A minibinder against a DUF1722 domain-containing protein

The starting design was a 73-residue minibinder that laid its second and third helices across a helical face of the target, a DUF1722 domain-containing protein from Nitrosopumilaceae.

Starting design: GNKTEEELAKMTLEELKAYYREEDKKNKALVPQFHAAFMAQDKAREKEVLPQIDVVSEQLAAIKKEIDKKEAQ

Target: MPNTKSFFHTEKHKISEKEIIEFVFQRFHEVKRINKIKNLISFHTANKYMLMAHDQNELKILGDIIASNKKIPFSEIIDEYENHLKLAMSKSPTTKTHTNVIMHIFGYFLKHLNRNEKQIFFDRLEQYRVGKTTLGKILFEINDVSYRFDNTYLASQTYFLLYSDIDSKPLFQPNNQRKYE

Co-folded model of the target and the binder:
Amino acid sequence: MPNTKSFFHTEKHKISEKEIIEFVFQRFHEVKRINKIKNLISFHTANKYMLMAHDQNELKILGDIIASNKKIPFSEIIDEYENHLKLAMSKSPTTKTHTNVIMHIFGYFLKHLNRNEKQIFFDRLEQYRVGKTTLGKILFEINDVSYRFDNTYLASQTYFLLYSDIDSKPLFQPNNQRKYE
Amino acid sequence: GNKTEEELAKMTLEELKAYYREEDKKNKALVPQFHAAFMAQDKAREKEVLPQIDVVSEQLAAIKKEIDKKEAQ
């Protein structure tokens, strides 16, 4: 089956880890070309969960590099950021690191879920941990829920764009929404 | 304990907004505790913390409802 971008407007149903790393660096190279701290901060913010899944220690270091932007020349900031970005992305994510990321993401909207919705969500996350569902399926379900709360931060995360399935089912039925709707 | 709908209705808009911020601080303190328990698979701690999150989230929803009601007037 020819599945080229130019003909079918479809790339793949699942993106490989190699392709994810390539996408991240392609975006970073645009940041280097533009050469402005604002663009580096936007890149860092959009890739926070991607970096957390790959290497949470390097995520902290990368954040500290950005925080030093008023103390050292930007050329040194961007070079140091690139070095640590390479280190972060060289480490493979695991089920445990993905579970940790998902728990961080849920911190943004748990207060908007009723008791039943919270229980359904945590049951699904446990199913992921024990291998009864996939990362792509649970991330699609999370993204569907986060859309209902107008959470543009989560929607802009590279993590969701690259790891989420396209064709998964919604987690909640249309008529089973937030209690204050 | 949580305030009732009647108690919230007696509060001013400014008081409701301040109360929301106070309850949201409780939520922000509880969520990391539940997160840590979940990652450690500490089911006893999960059972202890999650109901506290439920109580706070129910209050936050009730406060928001009353704020929306007063702002629509």

From helix 2, the binder's F34, H35 and F38 covered a largely nonpolar patch around target M103 and F122. Beside it, binder D24, D54 and E58 paired with a basic cluster on the target, K111, R115 and K118. All structures here were computed, and every outcome is a prediction drawn from a modeled interface rather than a measurement.

Design 1. D24N/F34N/K43H replaced the binder's salt-bridge partner for target K111, a ring resting on target M103 and F122, and a lysine that grazed target E126. With these swaps in place, predicted binding was weaker than for the starting design. The binder could not be placed reliably. Losing either the charge or the nonpolar cover may have been responsible.

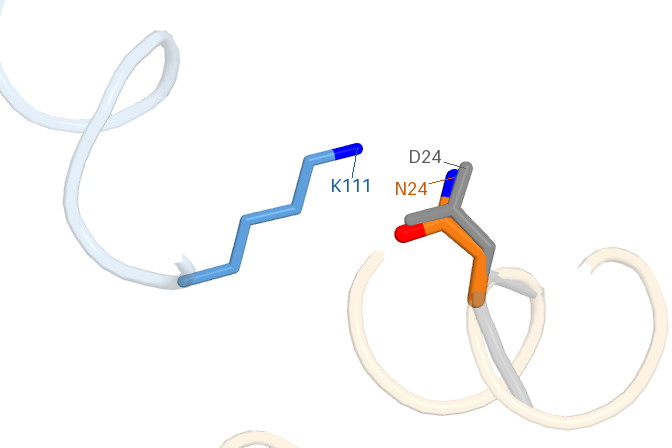
D24N beside target K111, overlaid on the earlier pose, with the old side chain gray, the new one orange and target residues blue. Here and below, any dashes link polar atoms that lie close in one sampled model; the description keeps to bonds found in a majority of the models.

Design 2. F34L/S57D/L60F changed the same ring and two helix 3 residues lying against target K111, of which S57 also hydrogen-bonded to target K118. Under these swaps, modeled affinity rose sharply, and this became the current lead. L34 kept target F122 but let go of M103, D57 and F60 stayed against K111, and D57 formed a salt bridge with K118. An acid between two lysines is an attractive explanation, although no swap was tested alone.

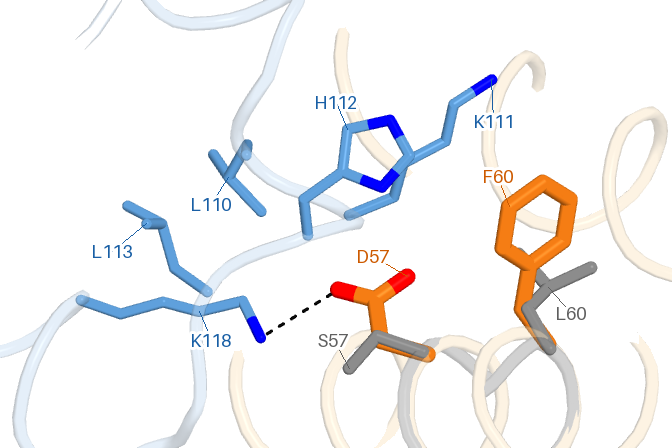
S57D and L60F near target L110, K111 and K118.

Design 3. D57W put a bulky indole in place of the acid between target K111 and K118. Predicted affinity was severely compromised. The binder shifted, with W57 meeting target A46, S156, Q157, T158 and L161. Binder D24, H35 and F38 lost their respective contacts with target K111, N100 and M103, suggesting that the basic cluster could not accommodate so large an uncharged group in the original pose.

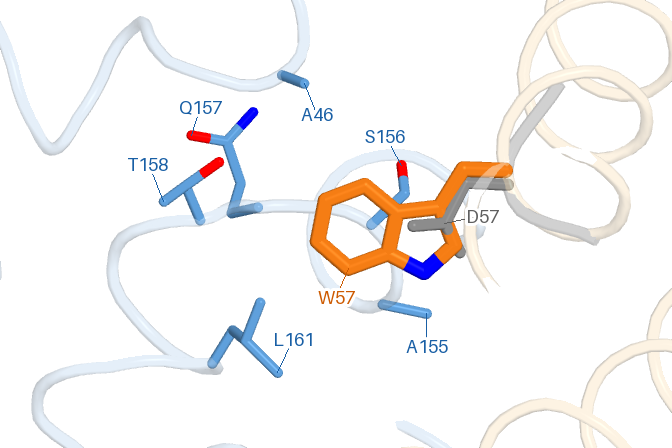
D57W with target A46, S156, Q157, T158 and L161, the old binder overlaid on the new pose.

Design 4. F38Y/M39I/D57F changed that acid again, along with F38, which touched target T99, M103, F122, L125 and R129, and M39, which touched target K96, T99 and N100. Binding was predicted to be far weaker than for the current lead. No dependable pose emerged. The ring at 57 recalled design 3, but either of the other swaps could also have hurt.

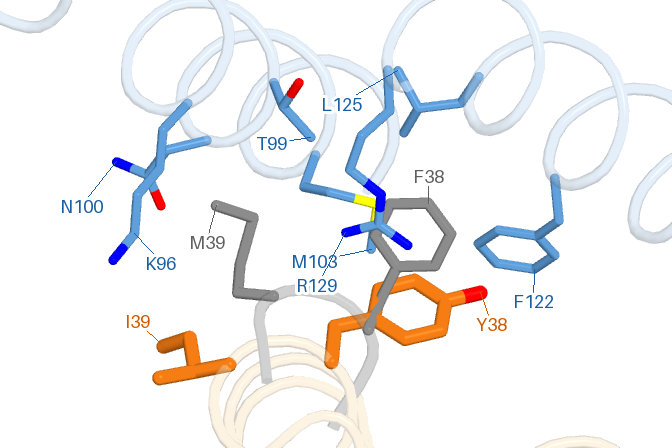
F38Y and M39I on the earlier pose, among target K96, T99, N100, M103, F122 and R129.

Design 5. D54N neutralized a helix 3 acid that formed salt bridges with target R115 and K118. Under this swap, computed affinity moved upward, and the design became the current lead. N54 still lay against R115 and now hydrogen-bonded to K118. Binder D57 and E58 already served those two bases, so the amide may have eased a crowding of negative charge while keeping a polar contact.

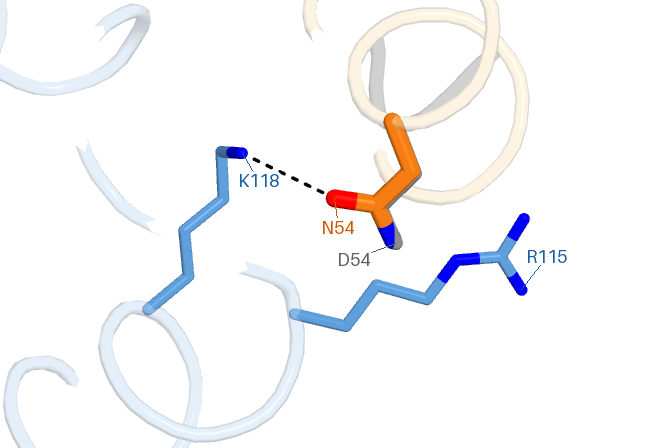
D54N with target R115 and K118.

Design 6. F38L/Q41N shortened both the ring spanning the target's nonpolar patch and a loop glutamine leaning on target R129. Expected affinity was badly compromised. L38 kept target M103, F122 and the backbone hydrogen bond to R129 but no longer reached T99 or L125, and N41 only brushed R129. Thinner packing was the likely cost, even though binder M39 gained contact with target K96.

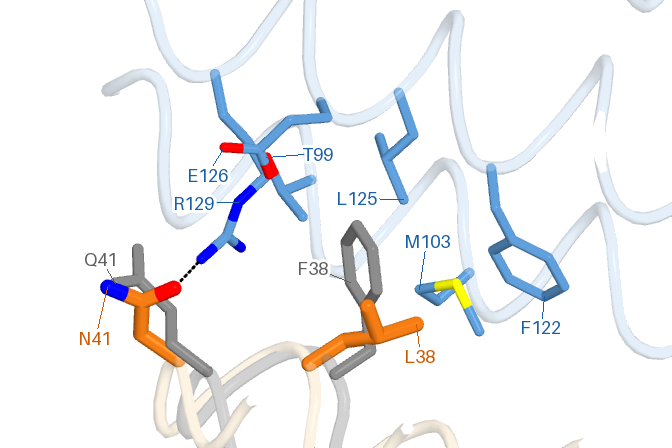
F38L and Q41N with target T99, M103, F122, L125 and R129.

Design 7. H35F replaced a helix 2 histidine that hydrogen-bonded to target N100 and sat against M103 and H104. With it in place, modeled binding was much weaker than for the current lead. The new ring kept M103 but otherwise faced target G107, L110 and F122, and binder M39 also lost N100. New contacts from binder V31, F38 and M39 did not compensate, which suggests that the histidine's polar anchoring mattered more than added packing.

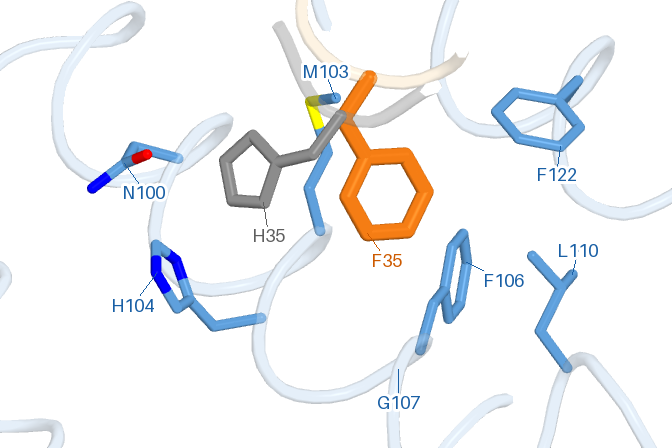
H35F among target N100, M103, H104, G107, L110 and F122.

Design 8. H35F/D57T/F60L combined that histidine swap with changes to both helix 3 residues against target K111, including the acid paired with target K118. Predicted affinity fell steeply. F35 touched target M103 and G107, T57 offered K118 a hydrogen bond in place of the salt bridge, and L60 stayed on K111. Since H35F was already costly alone, this said little about the other swaps.

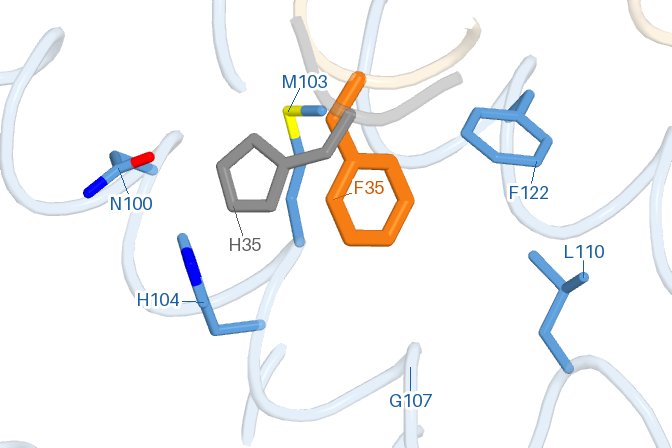
H35F with target N100, M103, H104 and G107.

Design 9. E58P exchanged the helix 3 glutamate that formed a salt bridge with target R115. Computed affinity was heavily compromised. P58 made no lasting contact with the target. Proline both removes the charge and tends to disturb a helix, and either effect could explain the loss.

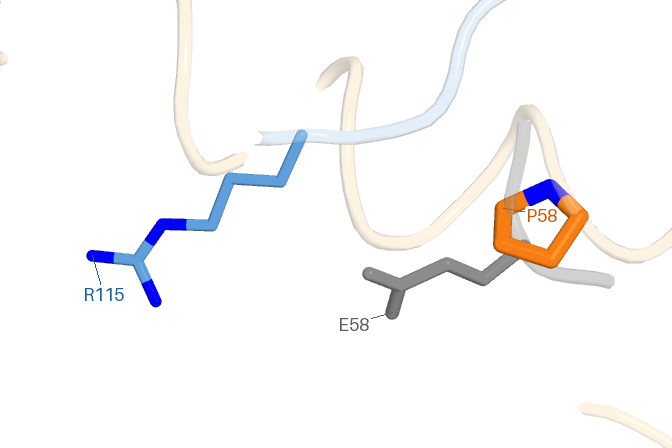
E58P beside target R115.

Design 10. L34K placed a charge where the binder's leucine rested on target F122. With this swap, predicted binding was far weaker than for the current lead. The binder's placement became uncertain. Probably a charged amine was poorly tolerated against the nonpolar patch, particularly with target lysines nearby.

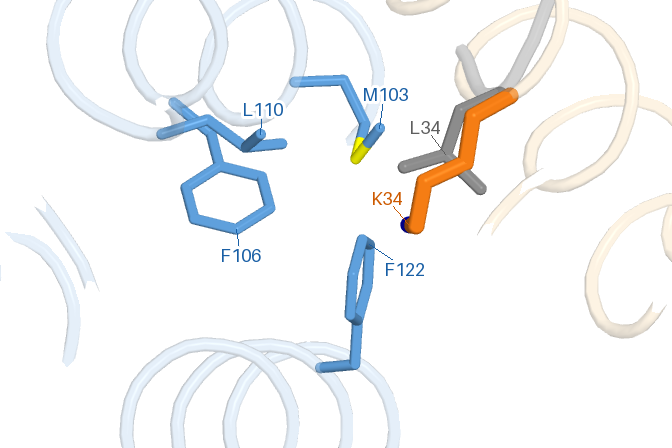
L34K on the earlier pose, with target M103, F106, L110 and F122.

Design 11. D24Y/F38Y put tyrosines in place of the acid paired with target K111 and the ring lying across target M103, F122 and L125. Under the pair, modeled affinity dropped a long way. No trustworthy complex remained to inspect. A lost salt bridge and an awkwardly buried hydroxyl were both plausible causes.

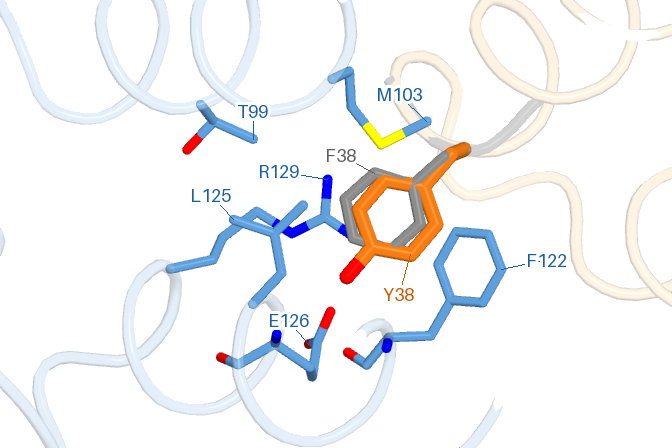
F38Y on the earlier pose, with target T99, M103, F122, L125 and R129.

Design 12. D24E/L34S/F38Q lengthened the acid facing target K111 and put polar groups at two positions covering target F122. Predicted affinity was greatly compromised. Again the binder found no well-defined position. Because glutamate kept the charge, the loss of nonpolar surface at 34 and 38 seemed the likelier cause.

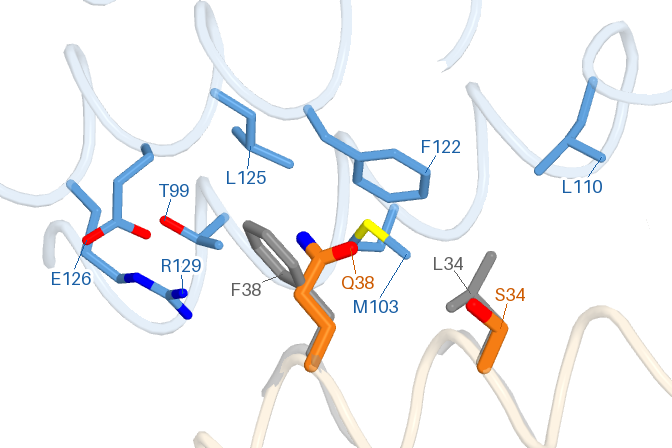
F38Q and L34S on the earlier pose, with target M103, L110, F122, L125 and R129.

Design 13. Q41F/E58W introduced aromatics for the loop glutamine on target R129 and the glutamate paired with target R115. With both in place, binding was expected to be much weaker than for the current lead. F41 still lay on R129 and binder V31 picked up target L110, but W58 found no stable partner. As in design 9, the R115 salt bridge was gone, which hinted that the charge itself mattered.

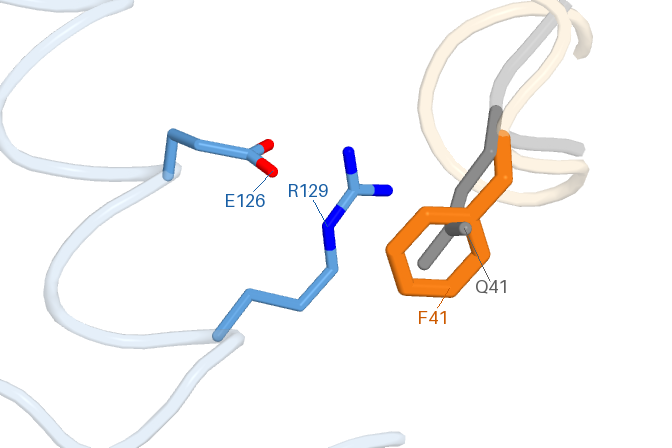
Q41F beside target E126 and R129.

Design 14. L34P/N54Q changed the leucine on target F122 and lengthened the amide touching target R115 and K118. Computed affinity moved sharply downward. The pose was too uncertain to interpret. Proline within helix 2 was the more obvious suspect, so glutamine at 54 could not be judged separately.

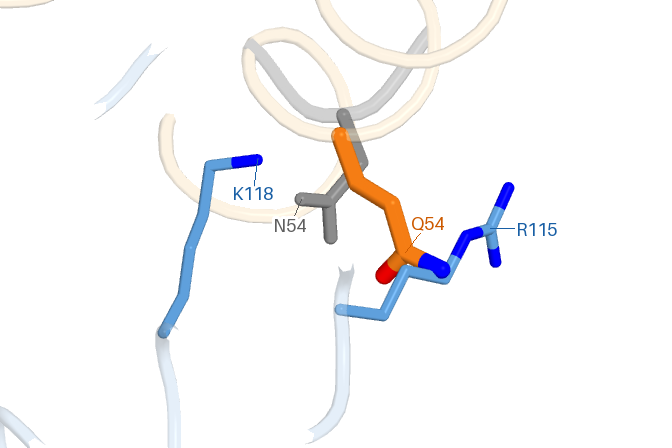
N54Q on the earlier pose, with target R115 and K118.

Design 15. L34M/F60L exchanged the leucine on target F122 and returned the ring on target K111 to its original leucine. Predicted affinity improved, making this the current lead. Both positions kept their partners, and binder D57 now nestled against target K118 as well as pairing with its charge. A flexible methionine or a smaller residue at 60 may have let the helices settle, but the contacts did not say which.

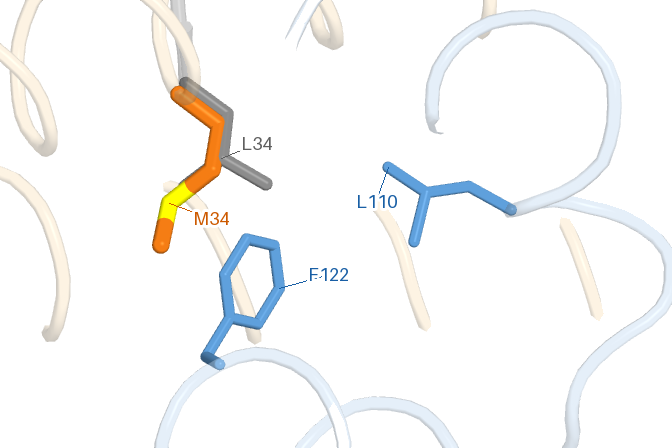
L34M with target L110 and F122.

Design 16. H35Y/E58R enlarged the histidine bonded to target N100 and reversed the charge facing target R115. With these swaps, modeled binding was far weaker than for the current lead. No convincing arrangement was found. Arginine would be expected to repel R115, and tyrosine probably could not reproduce the histidine's hydrogen-bond geometry, though the two effects were not separated.

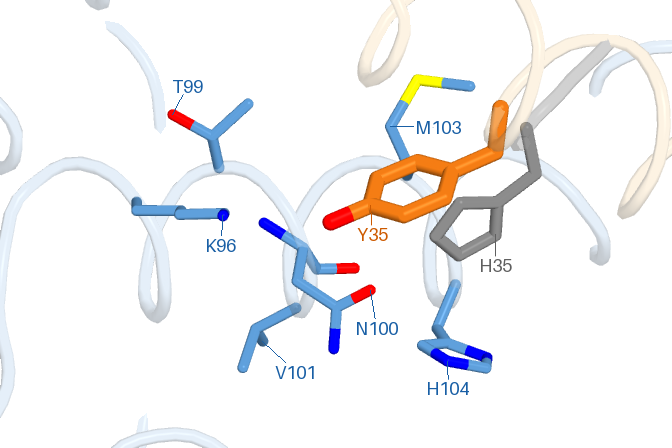
H35Y on the earlier pose, with target T99, N100, M103 and H104.

The best design overall was design 15, predicted to bind far better than the start. It carried F34M/D54N/S57D, with position 60 back at leucine, and its interface was modeled with confidence.

Final design: GNKTEEELAKMTLEELKAYYREEDKKNKALVPQMHAAFMAQDKAREKEVLPQINVVDEQLAAIKKEIDKKEAQ

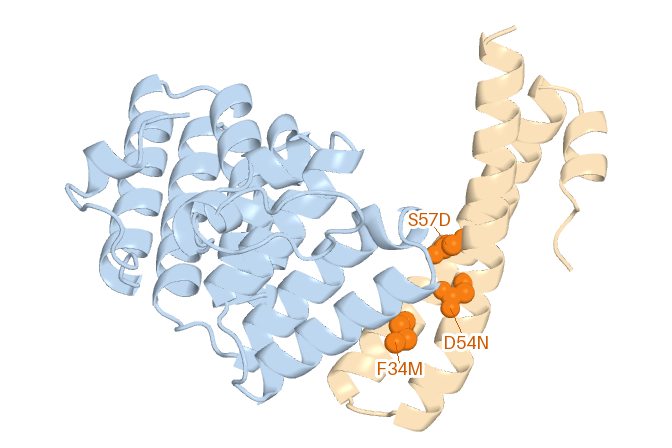
The final complex, with the target pale blue, the binder pale orange and side chains that differ from the start as orange spheres.

On helix 2, the predictions favored nonpolar cover for target M103 and F122 with a polar anchor beside it. That meant phenylalanine at binder position 38, methionine or leucine at 34, and histidine at 35 to hydrogen-bond with target N100. Binder M39 and the loop residue Q41 lined the edge of this patch, although neither was varied alone.

Against the target's basic cluster, the predictions favored one acid for each base: binder D24 for K111, D57 for K118 and E58 for R115. Neutral asparagine did better than another acid at 54, and leucine sufficed at 60. The clearest things to avoid, each tested alone, were lysine at 34, phenylalanine at 35, tryptophan at 57 and proline at 58. Replacing F38 or D24 also always came with poorer predictions, though only in combination with other swaps.